# Designing a minibinder against a putative bacterial acetyltransferase

The target is a putative bacterial acetyltransferase: MNTSVPAATLLRRITAADNAAIARVIRQVSAEYGLTADKGYTVADPNLDELYELYSQPGSAYWVVEQEGEVVGGGGVAPLACSEPDICELQKMYFMTSARGQGLAKKLALDYAREQGFKRCYLETTAFLREAIGLYEHLGFEHIDGPLGCTGHVDCEVRMLKTL

The starting binder is: NNKEELMEFMQEDLIGSPDFYEFIRRMAAEGVTDRDELRRRFKDFFNRYFGEDYFVIEEFKELDEEDMDAFFDFFMKAYDEYRRQQ

In silico complex, binder last:
Amino acid sequence: MNTSVPAATLLRRITAADNAAIARVIRQVSAEYGLTADKGYTVADPNLDELYELYSQPGSAYWVVEQEGEVVGGGGVAPLACSEPDICELQKMYFMTSARGQGLAKKLALDYAREQGFKRCYLETTAFLREAIGLYEHLGFEHIDGPLGCTGHVDCEVRMLKTL
Amino acid sequence: NNKEELMEFMQEDLIGSPDFYEFIRRMAAEGVTDRDELRRRFKDFFNRYFGEDYFVIEEFKELDEEDMDAFFDFFMKAYDEYRRQQ
């Protein structure tokens, strides 16, 4: 047991065996921040327990963060629905407090989006602390006035767009 | 560029880590003030913190001494601020 040494973090593509674990992480993190299904947040999504299948679609990818054999977070990217074909969306970025690699997960998602030919990356959120919004601004995300696409998350109050 | 973007993501991961604050507290508790010693200690911490996961990233392999000094300068700013607030 080594509480003073950084724990190894493994960031990898999702597999079907991860579906239950990542769904539990998303539900647990959502409950911690009061992001409930009746308000239209991610926990209301019909495919929440089937992320491997969801992100096996073209232009899509999802990564999980594994620490000491446990899935403790994840994040992904997919084409933005009802939008120009060159816009993708960062999706389902959920991490337990203990998780490391949130930045690396974002890098992998943006690199994947560039490899797929996307030119812009969109995100929506109301779960972000002001510090987190500042981090997206440093990464070149800019605030925009209205939603793009048809994400179905109408209660999100922060919308940002980055040129890739 | 991809390397600059990687460094921003690495800073995000470092800033959010309790291990980084623990390292700062330990350096302060040990009374380490020599810059060369702090650089040596920080580079050891840095290499252990990012571990094998970042070694597979192409841009991580491109980090040079100047890039590492940027992370060290970031650490020094946080360290000096911590000490002033004690």

All structures and binding effects described here are computed, not measured.

## Helix 1 and the target helices

The first design is F9W. Binder F9 rests against target G103, K106, K107, L110 and L139. With F9W, the modelled complex seems more loosely bound. No reliable pose emerges, but tryptophan may be too bulky for this site.

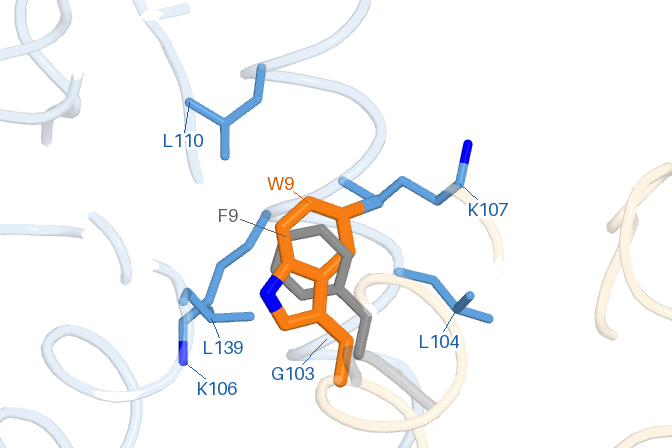
F9W beside target G103, K106 and L139, with the old side chain gray, the new one orange and target residues blue. Here and below, any dashes link polar atoms that lie close in one sampled model; some don't hold up in repeat predictions, and the text doesn't count them.

E5M replaces a binder glutamate that forms salt bridges with target R114 and K162, close to the like-charged D111. Incorporating it is predicted to reduce affinity. The placement is uncertain, though losing those charge pairs is a plausible cause.

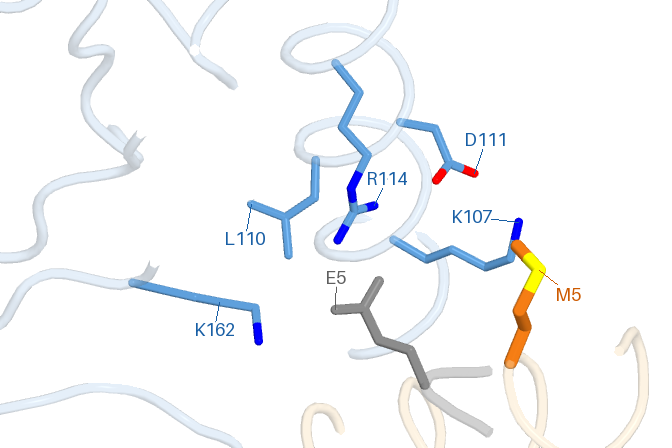
E5M near target D111, R114 and K162.

## Helix 3 and its neighbors

In E12Q+F45L+D53N, binder E12 starts out paired with target K106 and touching L135, while F45 has no steady contact. Binder D53 touches target T9 and hydrogen-bonds to the L10 backbone. The set is a predicted loss for binding. Without a dependable pose or separate replacements, the cause stays open.

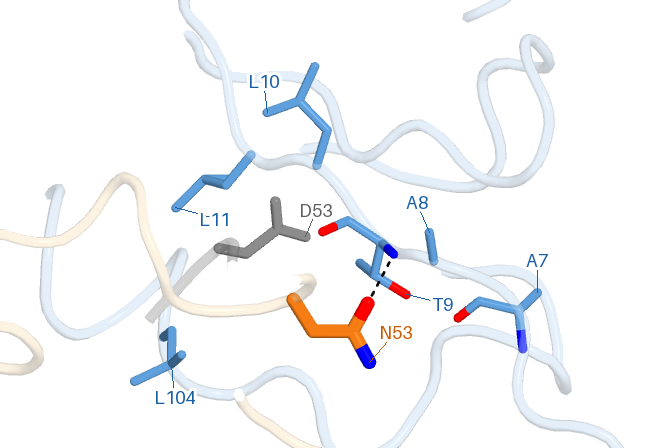
D53N near target T9, L10 and L104.

E5M+D19V+D53F changes binder E5 and D53 again, along with D19, which pairs with target R100. The modelled complex seems more loosely bound. Its geometry is unresolved, and E5M, already unfavorable alone, could account for the result.

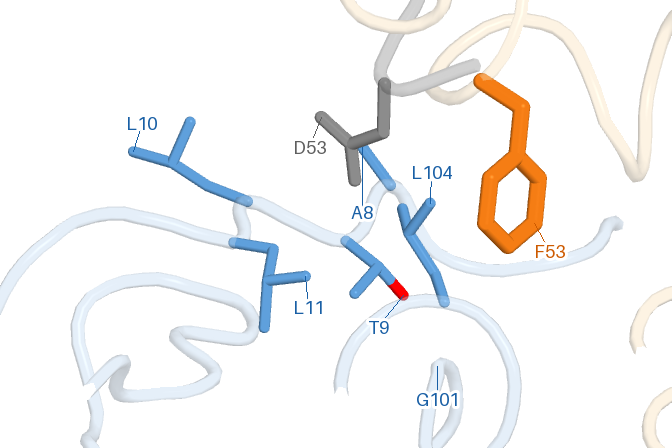
D53F, overlaid on the parent pose, near target T9, L10 and L104.

D53L alone replaces the aspartate beside target T9 and L10. Incorporating it is expected to boost affinity. The binder shifts and L53 settles against target G101 and L104, suggesting that a nonpolar contact here is worth more than the old hydrogen bond. This becomes the parent sequence.

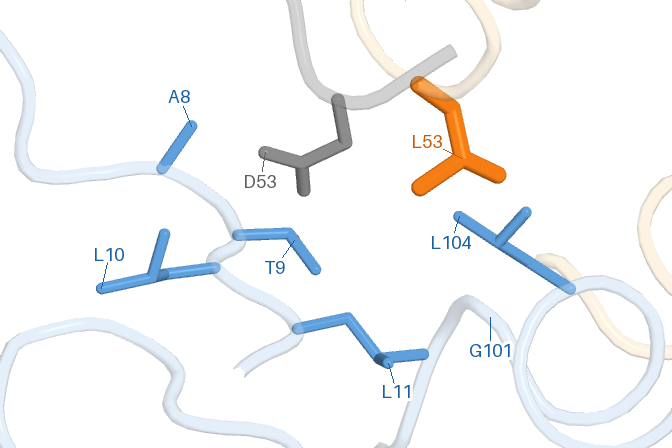
D53L near target L10, G101 and L104.

## Around target L139 and K107

Next is E8L+Q11K+E22D. Binder E8 now touches target L139, whereas Q11 and E22 have no lasting target contacts. The combination is computed to be roughly binding-neutral. L8 reaches target H138 as well as L139, and binder E52 gains a hydrogen bond to the target A8 backbone, but K11 and D22 remain unengaged. The parent sequence stays.

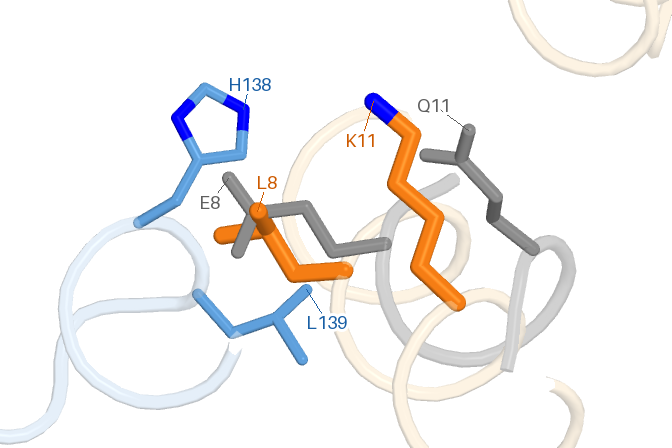
E8L and Q11K with target H138 and L139.

E8L+F9Y+I57L changes binder E8 beside target L139, F9 in its site around G103, and loop residue I57 against target L104. With these replacements, the modelled complex seems more tightly bound. Y9 keeps the phenylalanine's partners, L8 only grazes target H138 and L139, and L57 meets target K107. Binder E5 also loses its close approach to target D111, which may ease repulsion. No single replacement can be credited, and all three enter the parent sequence.

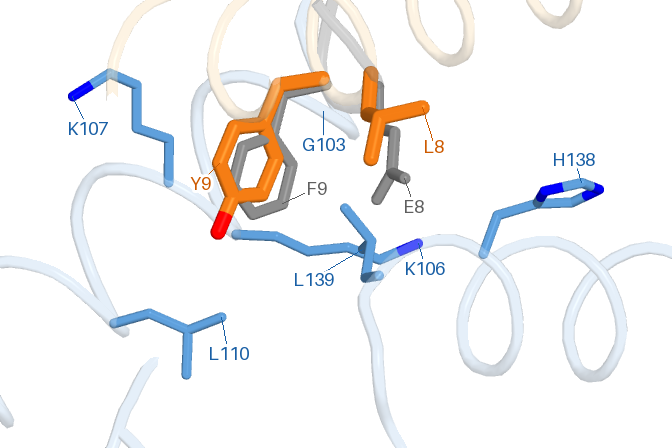
F9Y and E8L near target K107, H138 and L139.

## The edges of the interface

E52Y replaces a binder residue that touches target A8 and T9 and hydrogen-bonds to the T9 backbone. Incorporating it is predicted to reduce affinity sharply. No trustworthy pose results, but the ring may fit poorly against this stretch of backbone.

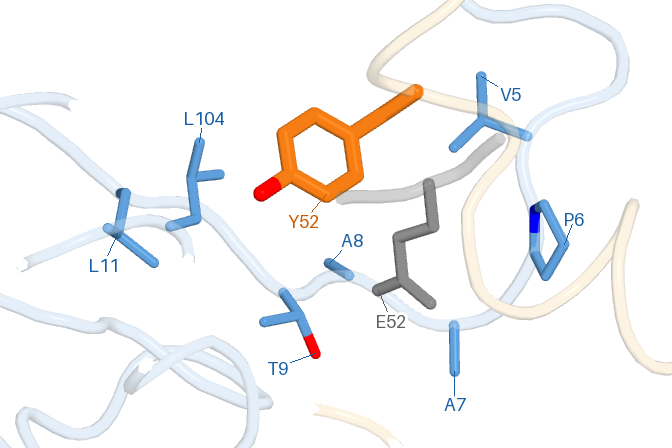
E52Y, overlaid on the parent pose, near target A8 and T9.

E5K+L6A+P18A+E59D alters the binder's E5 salt bridge to target R114, its L6 contact and E59 salt bridge with target K107, and P18, which brushes target T97. The set is a large predicted loss for binding. The pose is uncertain. Lysine facing R114 could be repulsive, and shorter side chains may not reach K107, but these effects cannot be separated.

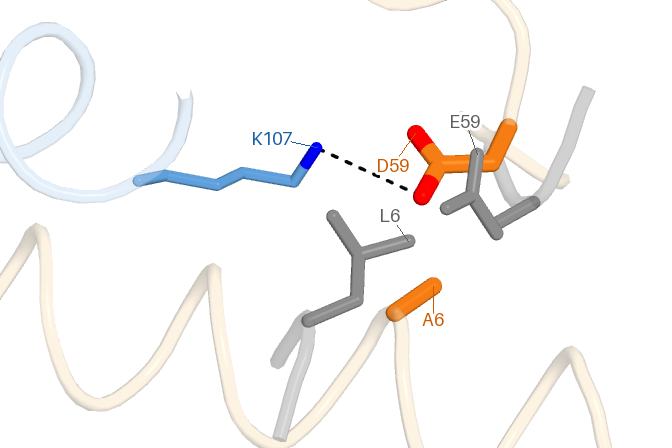
E59D and L6A beside target K107.

## Helix 1 along target K106 and L135

E12L removes the binder glutamate that pairs with target K106 and touches G103 and L135. With E12L, the modelled complex seems far more loosely bound. The pose shifts, leaving L12 against target K106 and L139, with a backbone hydrogen bond to K106. The binder loses its E5 bridge to target R114, its L6 contact with K107 and its Y9 contact with L139, while E5 moves toward target K107 and D111. Leaving K106 without its acidic partner may drive this rearrangement.

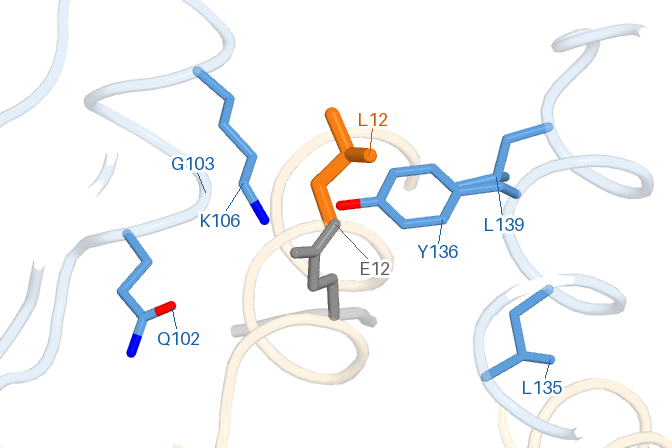
E12L near target K106, L135 and L139.

Y9F+E12L+G16E+D19A changes binder Y9 in the G103 site, E12 paired with target K106, the unengaged G16, and D19 paired with target R100. Incorporating the set is expected to boost affinity. In a shifted pose, F9 keeps the same partners, L12 lies against target A132, L135 and Y136, and A19 makes no steady contact. Binder E16 touches target Q102 and takes over the K106 salt bridge. That handover plausibly frees position 12 to be hydrophobic, although no design isolates it. All four are carried into the parent sequence.

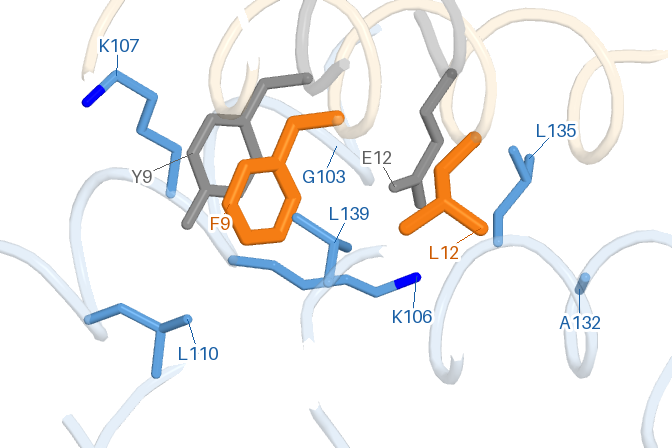
Y9F and E12L near target K106, A132 and L135.

## Around target G103 and L104

F9L swaps out the binder ring touching target G103, K106, K107, L110 and L139. It is a predicted gain for binding. L9 keeps all those partners except L110. Binder Y54 now touches target G103 and hydrogen-bonds to its backbone, and binder E5 pairs with target K107, although the binder's L6 and D13 lose contact with target K107 and G101, respectively. The smaller side chain may let the surfaces seat better. F9L joins the parent sequence.

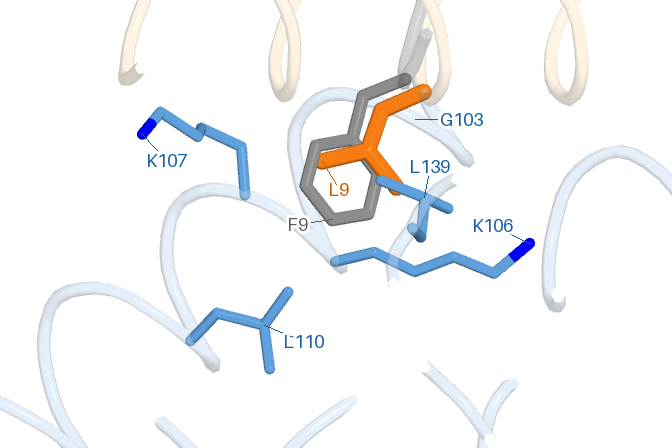
F9L near target G103, K107 and L139.

In L12F+I15P+R48A+L53F, binder L12 and I15 initially cover the target patch around A132 and L135. Binder R48 makes a backbone hydrogen bond to target R100, and L53 touches target T9, L10, R100 and L104. With this set, the modelled complex seems much more loosely bound. F12 retains only L135, F53 only R100, and P15 and A48 disengage. The binder's E16 bridge to target K106 also disappears. Oversized rings and a helix-distorting proline are all plausible contributors.

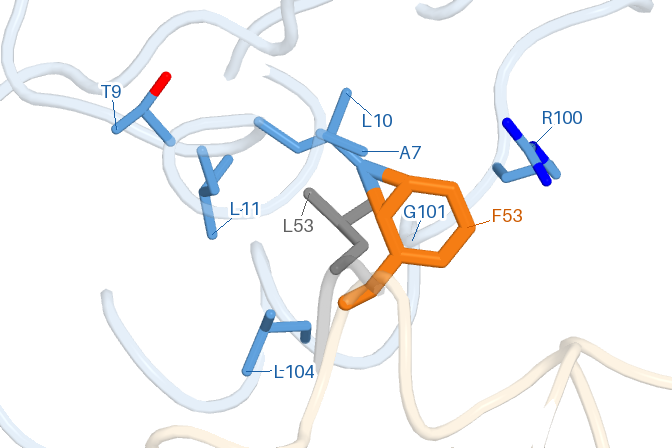
L53F near target L10, R100 and L104.

L9N replaces the binder leucine against target G103, K106, K107 and L139. Incorporating it is predicted to reduce affinity greatly. N9 keeps only G103 and L139, and the binder loses both its Y54 contacts with G103 and its E5 bridge to K107. Asparagine resembles leucine in size, so its polarity probably suits the lysines' hydrocarbon stems poorly.

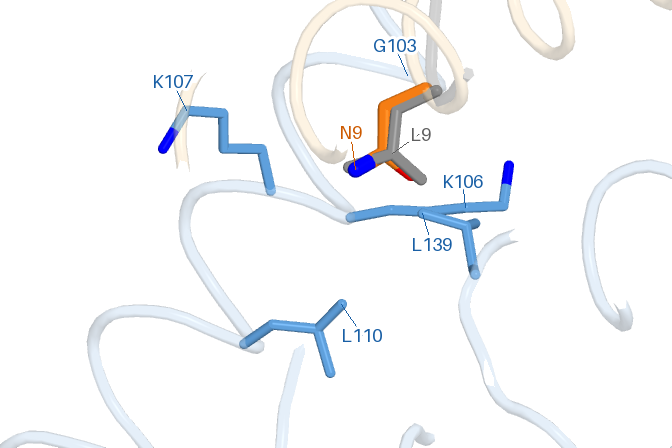
L9N near target G103, K106 and K107.

D13G removes the binder side chain that touches target G103 and hydrogen-bonds to the Q102 and G103 backbone. It is a predicted loss for binding. G13 only skims those residues. Aspartate probably caps the start of the target helix, where backbone NH groups need acceptors, and glycine offers no substitute.

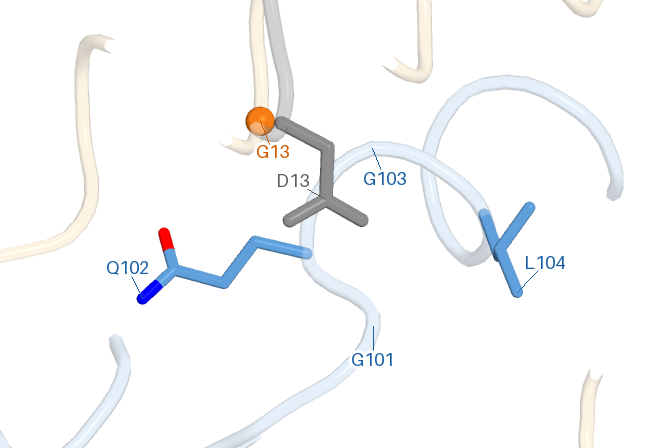
D13G near target Q102 and G103.

## What the target wants

The best design is predicted to bind far better than the start, with a confidently modelled interface. It carries E8L+F9L+E12L+G16E+D19A+D53L+I57L: NNKEELMLLMQLDLIESPAFYEFIRRMAAEGVTDRDELRRRFKDFFNRYFGELYFVLEEFKELDEEDMDAFFDFFMKAYDEYRRQQ

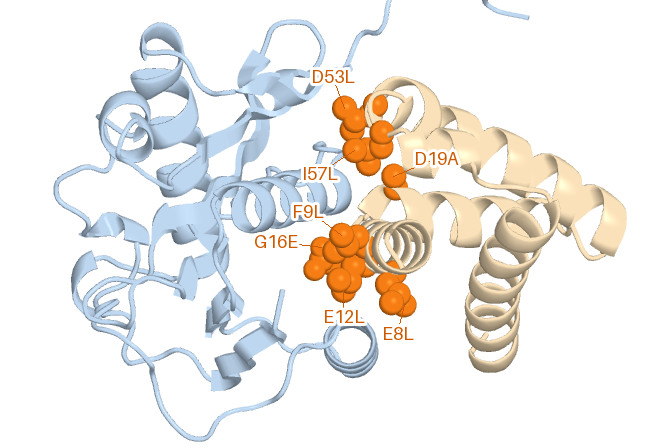
The final complex, with the target pale blue, the binder pale orange and side chains changed from the start as orange spheres.

The predictions favor a hydrophobic face on binder helix 1, with L9 against target G103, K106, K107 and L139, and L12 and I15 against the A132 and L135 patch. A second cluster, binder L53, Y54, V56 and L57, covers target L104. Leucine at 9 and 53 has the clearest support from single replacements.

Around these contacts, the models favor acidic binder residues: D13 at the target's Q102 and G103 backbone, E16 for K106, E5 for K107 and R114, E52 for R100 and E59 for K107.

They argue against tryptophan or asparagine at binder position 9, methionine at 5, glycine at 13, tyrosine at 52, and leucine at 12 without another partner for target K106. Phenylalanine at 12 or 53, proline at 15 and lysine at 5 are also suspect, though they appear only in combinations.